# Reshaping a minibinder for a YlxR domain-containing protein

The target is a bacterial YlxR domain-containing protein: MTQETGARQRRKGPRPKHVPMRTCVVCRTKDAKRTFVRIVRTPQGTVEIDPTGKKNGRGAYLCTRFACWERAASGPALDRALRVEVTEEARQALRHYADVHFRRDDEGASH

The starting minibinder is: DFEIVEQLRNMDYTYRQMYAAARGDPELFDMMVADLLEEGYLPGSPRQARRRLRRILRRYRPYLRRYANQ

Structure prediction before any mutation:
Amino acid sequence: MTQETGARQRRKGPRPKHVPMRTCVVCRTKDAKRTFVRIVRTPQGTVEIDPTGKKNGRGAYLCTRFACWERAASGPALDRALRVEVTEEARQALRHYADVHFRRDDEGASH
Amino acid sequence: DFEIVEQLRNMDYTYRQMYAAARGDPELFDMMVADLLEEGYLPGSPRQARRRLRRILRRYRPYLRRYANQ
């Protein structure tokens, strides 16, 4: 009986939760789906869209509903979640991203 | 001490970012300290909080490296 063959010691500490439940900061829908888009507050204090999840900083999520992106761009949800004042430039980037990736005929009542 | 790593994950700091902070990235480290202090997970003075986070990140550095690609 050797430590080399025992699976017990192969990892120190608990296994990480790689994909936690994601919560849209606007509609508060919780989902494990990877379709939610990460929004990041960078070390420089800027707010950026991070679709791959690789940008440095504290994160928050938006679901795929156009209406949630409009609300995030015009309201305080991201400012509160990321503890930062979101600039108008960042709000414009959110609107542009939503225009490119989501349809407005999703009236925010989509399922 | 591992609960601090979990709280950083709850703020959606990735393991890659925690590993970068453990290796000496001062911007990520400073952000993490500030957020942990504000949320109440690191009590005491800012200097005490920095010292404790540095020790925690050093202790779990091999763990963070292992999972940095997630």
């Amino acid at each position: 009986m050797t430590q080399e063959t025992g699976a017990r010691q192969r990892r120190k500490g608990p296994r990480p939760k790689h994909v936690p439940m994601r919560t849209c900061v606007v509609c508060r829908t919780k989902d494990a789906k990877r379709t939610f888009v990460r929004i990041v507050r960078t070390p420089q204090g800027t707010v950026e869209i991070d679709p791959t999840g690789k940008k440095n900083g504290r994160g928050a999520y938006l679901c795929t509903r156009f209406a949630c992106w409009e609300r995030a761009a015009s309201g305080p949800a991201l400012d509160r979640a990321l503890r930062v004042e979101v600039t108008e430039e960042a709000r414009q980037a959110l609107r542009h991203y939503a225009d490119v990736h989501f349809r407005r005929d999703d009236e925010g009542a989509s399922h | 001490d591992f609960e601090i790593v979990e709280q950083l994950r709850n703020m959606d700091y990735t393991y890659r970012q925690m590993y970068a902070a453990a290796r000496g990235d001062p911007e990520l480290f400073d952000m993490m300290v500030a957020d942990l202090l504000e949320e109440g997970y690191l009590p005491g003075s800012p200097r005490q909080a920095r010292r404790r986070l540095r020790r925690i990140l050093r202790r779990y550095r091999p763990y963070l490296r292992r999972y940095a690609n997630q």

All structures and binding effects here are computed rather than measured, and they may be mistaken.

## Around the target's K54–G59 stretch and R38–Q44 segment

The first round pairs R9T in the binder's helix 1 with L28S in helix 3, and my guess from the prediction is that R9T/L28S weakens binding. Binder R9 has no lasting contact with the target, while L28 rests against target N56. The variant cannot be placed reliably on the target. Losing the leucine's nonpolar bulk is a plausible cause, though neither swap is tested alone. The starting sequence remains the working design, the one on which each new round builds.

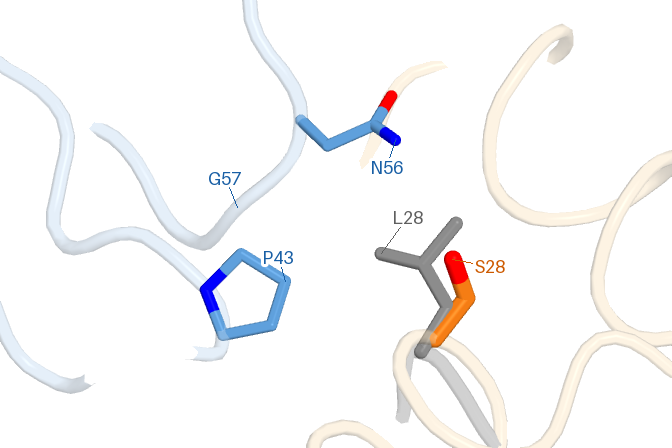
L28S near target P43, N56 and G57, with the variant laid onto the earlier pose, the old side chain gray, the new one orange and target residues blue. Throughout, dashed lines are the polar contacts of just the one model drawn; the text counts only contacts that most of the models share.

According to the prediction, the Y13R/R16I variant binds worse than the working design. Binder Y13, in the loop after helix 1, lies against target G57 and R58, and binder R16 in helix 2 grazes target K54. No dependable pose emerges for the variant. An arginine at position 13 may be repelled by target R58, but R16I could also contribute, and both swaps are dropped.

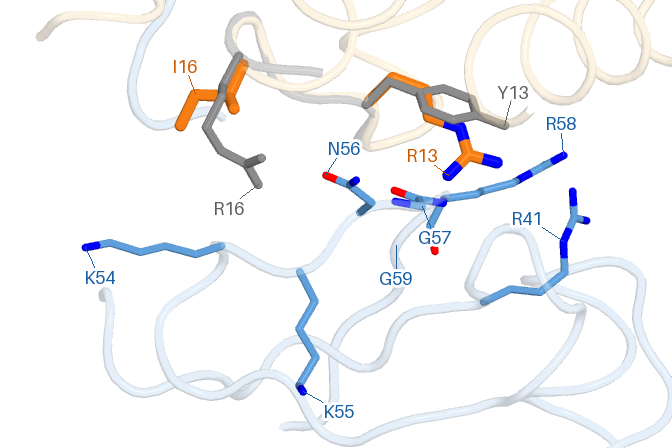
Y13R/R16I laid onto the earlier pose, with target R41 and K54 through G59.

The predicted affinity of Q17N/M31E comes out about even with the working design. In helix 2, binder Q17 touches target N56 and G57 and hydrogen-bonds to the G57 backbone, whereas the shorter asparagine holds no contact. In helix 3, binder M31 nestles among target R41, T42, P43 and G57, whereas the glutamate meets target H18 in a different pose. A tie between different poses says little about whether the original site tolerates these swaps. Neither is kept.

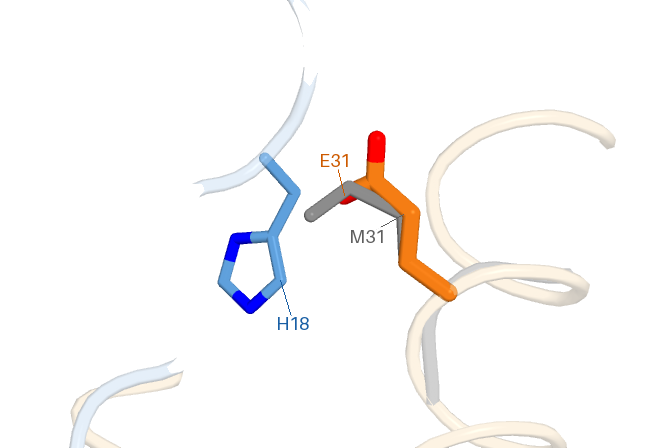
M31E beside target H18, with the old binder laid onto the new pose.

With D35Q/Q70T, binding is expected to decrease relative to the working design. Binder D35 in helix 3 forms salt bridges with target R41 and R58, while the binder's last residue, Q70, only brushes target P16. The variant's placement is uncertain. Glutamine both removes the charge and lengthens the side chain at position 35. Either might matter, as might the second swap.

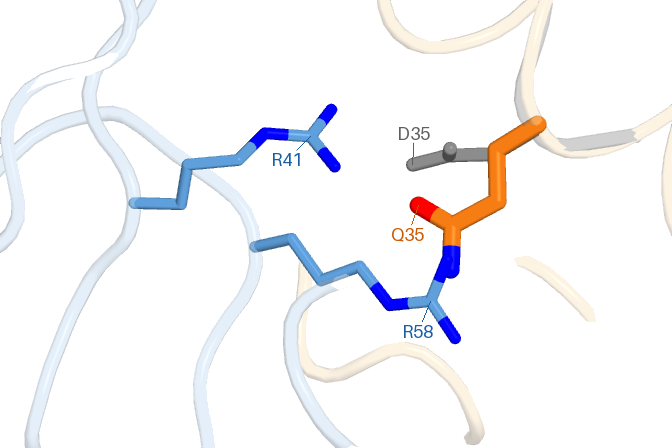
D35Q laid onto the earlier pose, next to target R41 and R58.

Benchmarked against the working design, R16E/E27L ranks lower for predicted binding. Binder E27 in helix 3 leans on target P43 and hydrogen-bonds to target Q44, a bond that a leucine side chain cannot make. R16E might look attractive so close to the positive target K54, yet the pair yields no convincing complex, and the cost cannot be divided between the swaps.

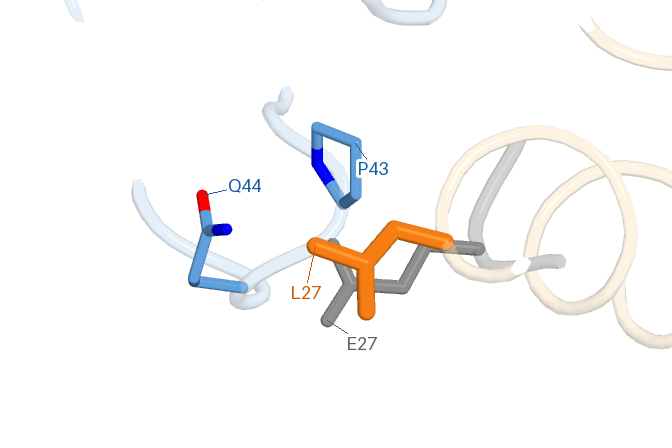
E27L with target P43 and Q44.

Going by the model, my guess is that D12Q leaves binding about unchanged. Binder D12, in the loop between helices 1 and 2, makes a salt bridge with target R38 and a hydrogen bond with target Y61. Glutamine loses both, but keeps the backbone hydrogen bond to R38 and still lies against target G59 and Y61. This suggests that the aspartate's polar contacts bring little net benefit. The working design stays as it is.

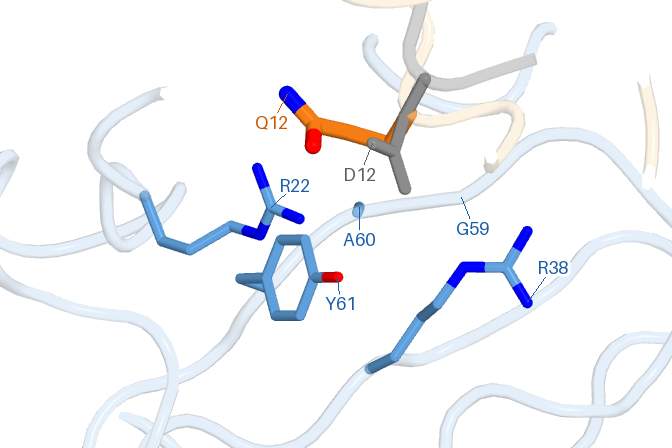
D12Q among target R22, R38, G59, A60 and Y61.

The prediction has R16P binding worse than the working design. Binder R16 makes only glancing contact with target K54, which hardly explains why the variant has no reliable pose. The likelier cause lies within the binder: proline lacks the backbone NH used in helical hydrogen bonds and restricts the chain, so it may distort helix 2.

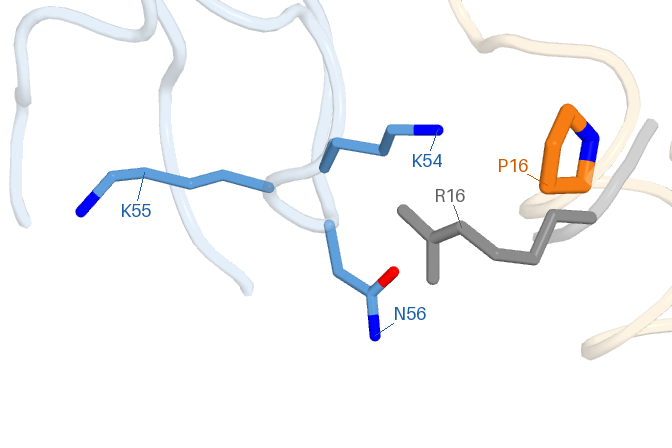
R16P near target K54, K55 and N56.

Set against the working design, the computed affinity of D12G/Q70D comes out ahead. Binder G12 retains only the backbone hydrogen bond to target R38, and binder D70 lightly touches target P20, R22 and R34. The pose shifts, and binder Q17 gains a hydrogen bond to target R38. Meanwhile, binder F2 and Y63 lose contacts with target P14, and binder Y15 leaves target P16.

Glycine may let the loop settle differently, and an acidic tail may suit this basic target, but their contributions are not separated. Both swaps enter the working design.

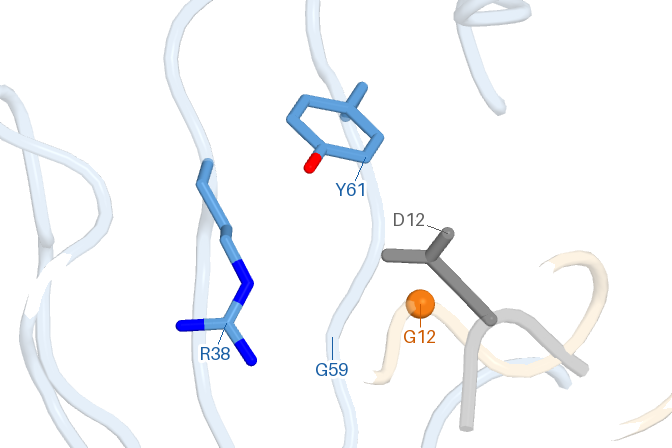
D12G with target R38, G59 and Y61.

Once Q17E is introduced, binding is expected to fall below that of the new working design. Binder Q17 hydrogen-bonds to target R38 and the backbone of target K55. Glutamate instead makes a salt bridge with R38 and a bond to the target G57 backbone, staying against target N56. However, the pose shifts and binder E27 loses its hydrogen bond to target Q44. That loss may outweigh the new charge pair, and Q17 stays.

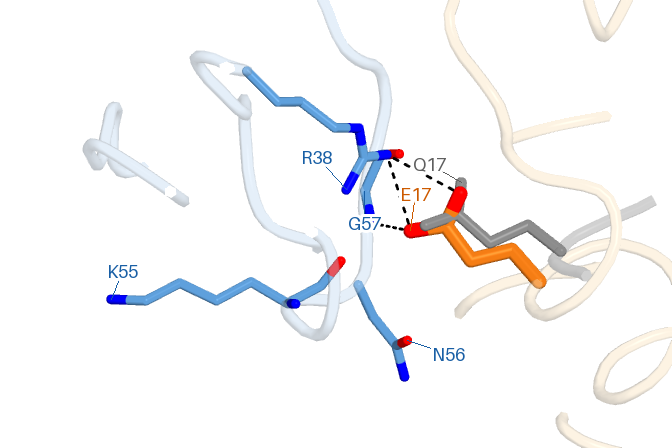
Q17E beside target R38, K55, N56 and G57.

Compared with the working design, M31N/Y67F ranks about equally for predicted binding. Binder position 31 leaves the patch around target T42 and P43 and meets target H18 in a different pose, much as it did with glutamate. Neither tyrosine nor phenylalanine at binder position 67, in helix 4, holds a contact here. The repeated rearrangement suggests that M31 helps set the binder's orientation. The pair is not adopted.

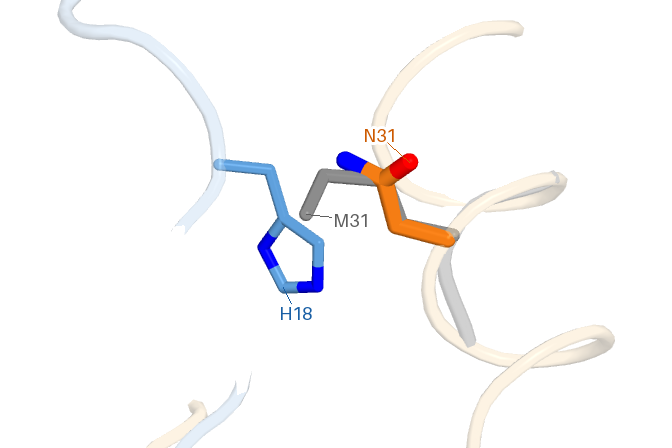
M31N beside target H18, with the old binder laid onto the new pose.

## Along the target's P14–P20 loop

For R9L, my guess from the prediction is that binding strengthens greatly. Binder R9 only skims target P20 and Y61, whereas leucine fits against target H18 and P20. Binder Y15 also gains contact with target K17 and a hydrogen bond to the target H18 backbone, and binder E38 settles against target R83.

Leucine probably suits the histidine and proline rings better than a charged arginine does, and it removes a positive charge facing a basic target. This swap is tested alone, so it earns the credit, and it joins the working design.

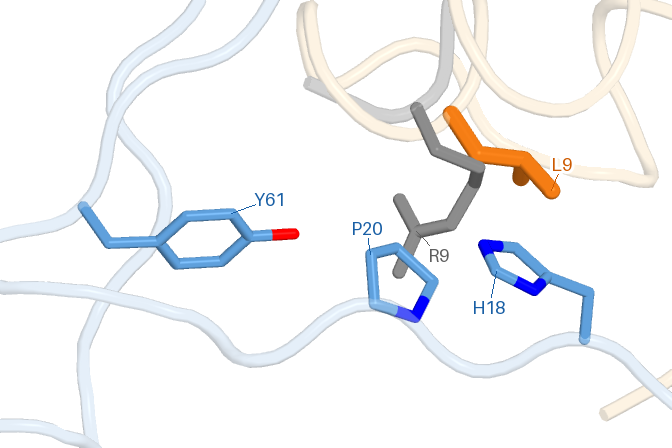
R9L with target H18, P20 and Y61.

According to the prediction, R66G/Y67K binds far worse than the working design. Helix 4 now engages the target loop: binder R66 lies on target P14, while binder Y67 rests on target K17 and hydrogen-bonds to the backbone of target R15 and K17. Neither replacement keeps a contact. Binder F2 and E6 also lose target H18, and binder Y15 loses target K17. Glycine may loosen the helix and lysine may be repelled by the basic loop, so either could weaken the shared grip.

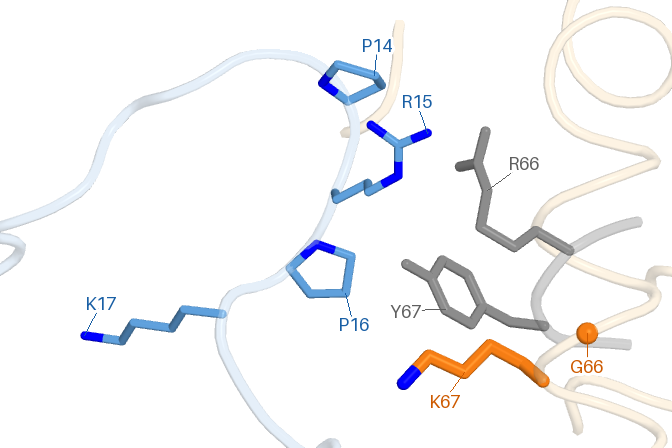
R66G/Y67K along target P14, R15, P16 and K17.

## Facing target R38, R41 and R58

The modelled affinity of Q17E/D35S comes out ahead of the working design. Binder E17 turns the hydrogen bond with target R38 into a salt bridge, keeping contact with target N56 and G57 but giving up the bond to target K55. Binder S35 loses the aspartate's salt bridges and hardly reaches target R41 and R58. Binder E38 moves a salt bridge from target R83 to R41, and binder R16 gains hydrogen bonds to target N56 and the target K54 backbone.

Q17E alone fared worse earlier, but that was before R9L, so the reversal cannot be assigned to D35S alone. The value of a swap appears to depend on its surroundings. Both swaps are carried forward.

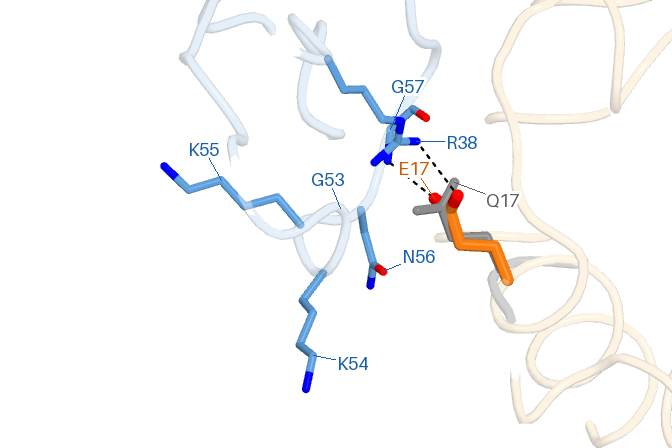
Q17E with target R38 and G53 through G57.

With M31N/S35H, binding is expected to drop sharply relative to the working design, and the variant finds no trustworthy pose. Asparagine removes the methionine that lies across target R41, T42, P43 and G57, while histidine puts a ring beside target R41 and R58. Lost packing and new crowding are both plausible causes.

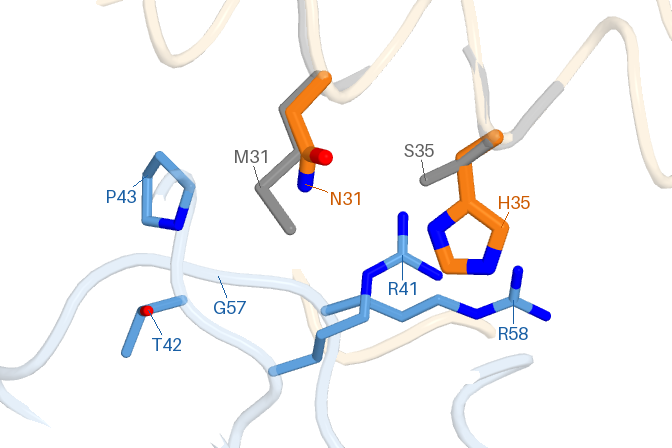
M31N/S35H laid onto the earlier pose, with target R41, T42, P43, G57 and R58.

## Helices 1 and 4 at target P14–H18

Benchmarked against the working design, Y63R/R66H ranks lower for predicted binding. Binder Y63 in helix 4 lies against target R15 and hydrogen-bonds to the backbone of target P16 and H18, and binder R66 covers target P14. Both replacements lose touch with the target. Binder Y15 picks up target P20 and binder Y67 picks up target H18, but F2, E6 and L9 in helix 1 each lose a contact. The two helices seem to hold this loop together.

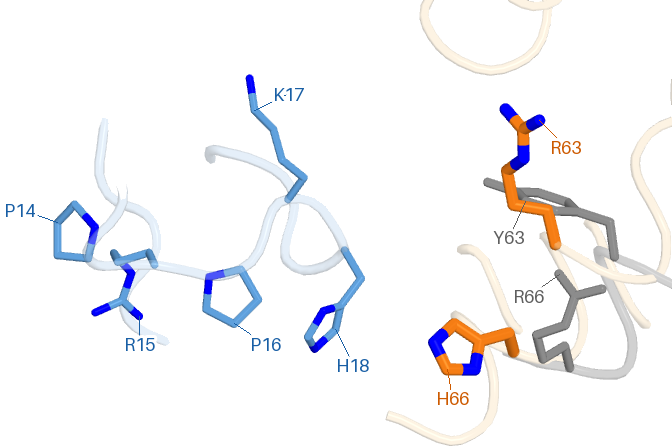
Y63R/R66H along target P14 through H18.

My reading of the prediction is that F2W leaves binding essentially unchanged. At this helix 1 position, tryptophan lies against target R15 and H18 just as phenylalanine does. The larger ring finds no new partner, and the working design keeps F2.

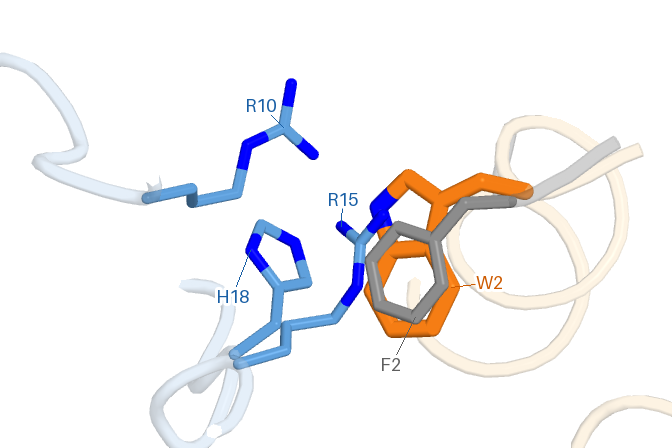
F2W near target R10, R15 and H18.

## Helix 3 at target R41 and R58

The S35Y variant is predicted to bind far worse than the working design. Binder S35 makes only faint contact with target R41 and R58, and with tyrosine there the binder has no credible placement. Aromatic rings can stack well on arginines, but this site probably lacks the room. That reading also fits the losses of the variants carrying glutamine or histidine here, and S35 stays.

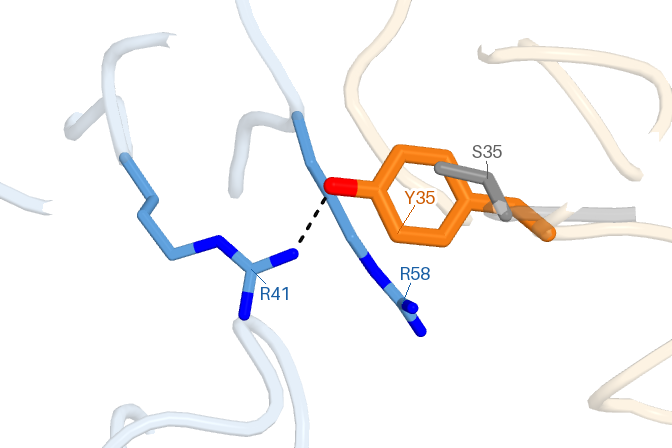
S35Y beside target R41 and R58.

## The whole interface

The best design carries R9L/D12G/Q17E/D35S/Q70D. It is predicted to bind far better than the start, and its interface is modelled with confidence.

Its sequence is: DFEIVEQLLNMGYTYREMYAAARGDPELFDMMVASLLEEGYLPGSPRQARRRLRRILRRYRPYLRRYAND

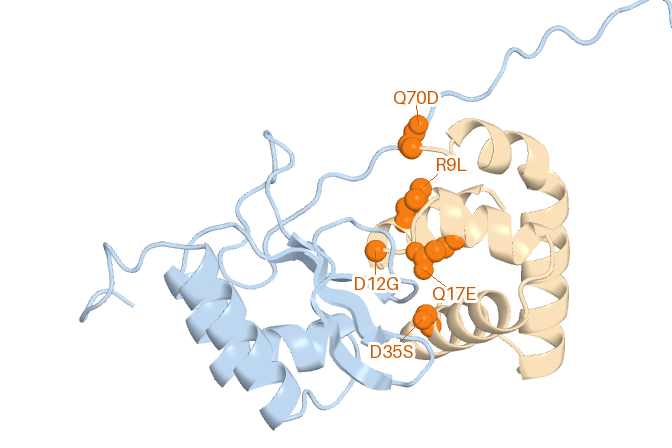
The final complex, with the target pale blue, the binder pale orange and the side chains that differ from the start as orange spheres.

Along the target's P14–P20 loop, the predictions favor nonpolar and aromatic side chains. Leucine at binder position 9 has the clearest support. Tyrosines at 15, 63 and 67 each offer a ring to lie on the loop and a hydrogen bond to its backbone, while binder R66 covers target P14. Position 2 accepts either phenylalanine or tryptophan.

Across the target's strands and neighboring loops, the favored design uses binder M11, Y13, L28 and M31 for packing, with backbone hydrogen bonds from M11 to target G59 and from G12 to target R38. Binder R16 and E27 add polar contacts. Acidic residues meet the target's positive charges: binder E17 pairs with target R38, binder E38 and E39 with target R41, R58 and R83, and binder D70 with target K17. Salt bridges alone are a poor guide, however, since the favored design gives them up at positions 12 and 35 for glycine and serine.

The predictions argue against bulk at binder position 35 and proline at 16. Less directly, because the evidence comes from paired swaps, they favor keeping M31 to preserve the pose and avoiding positive charges in place of the tyrosines at 13, 63 and 67.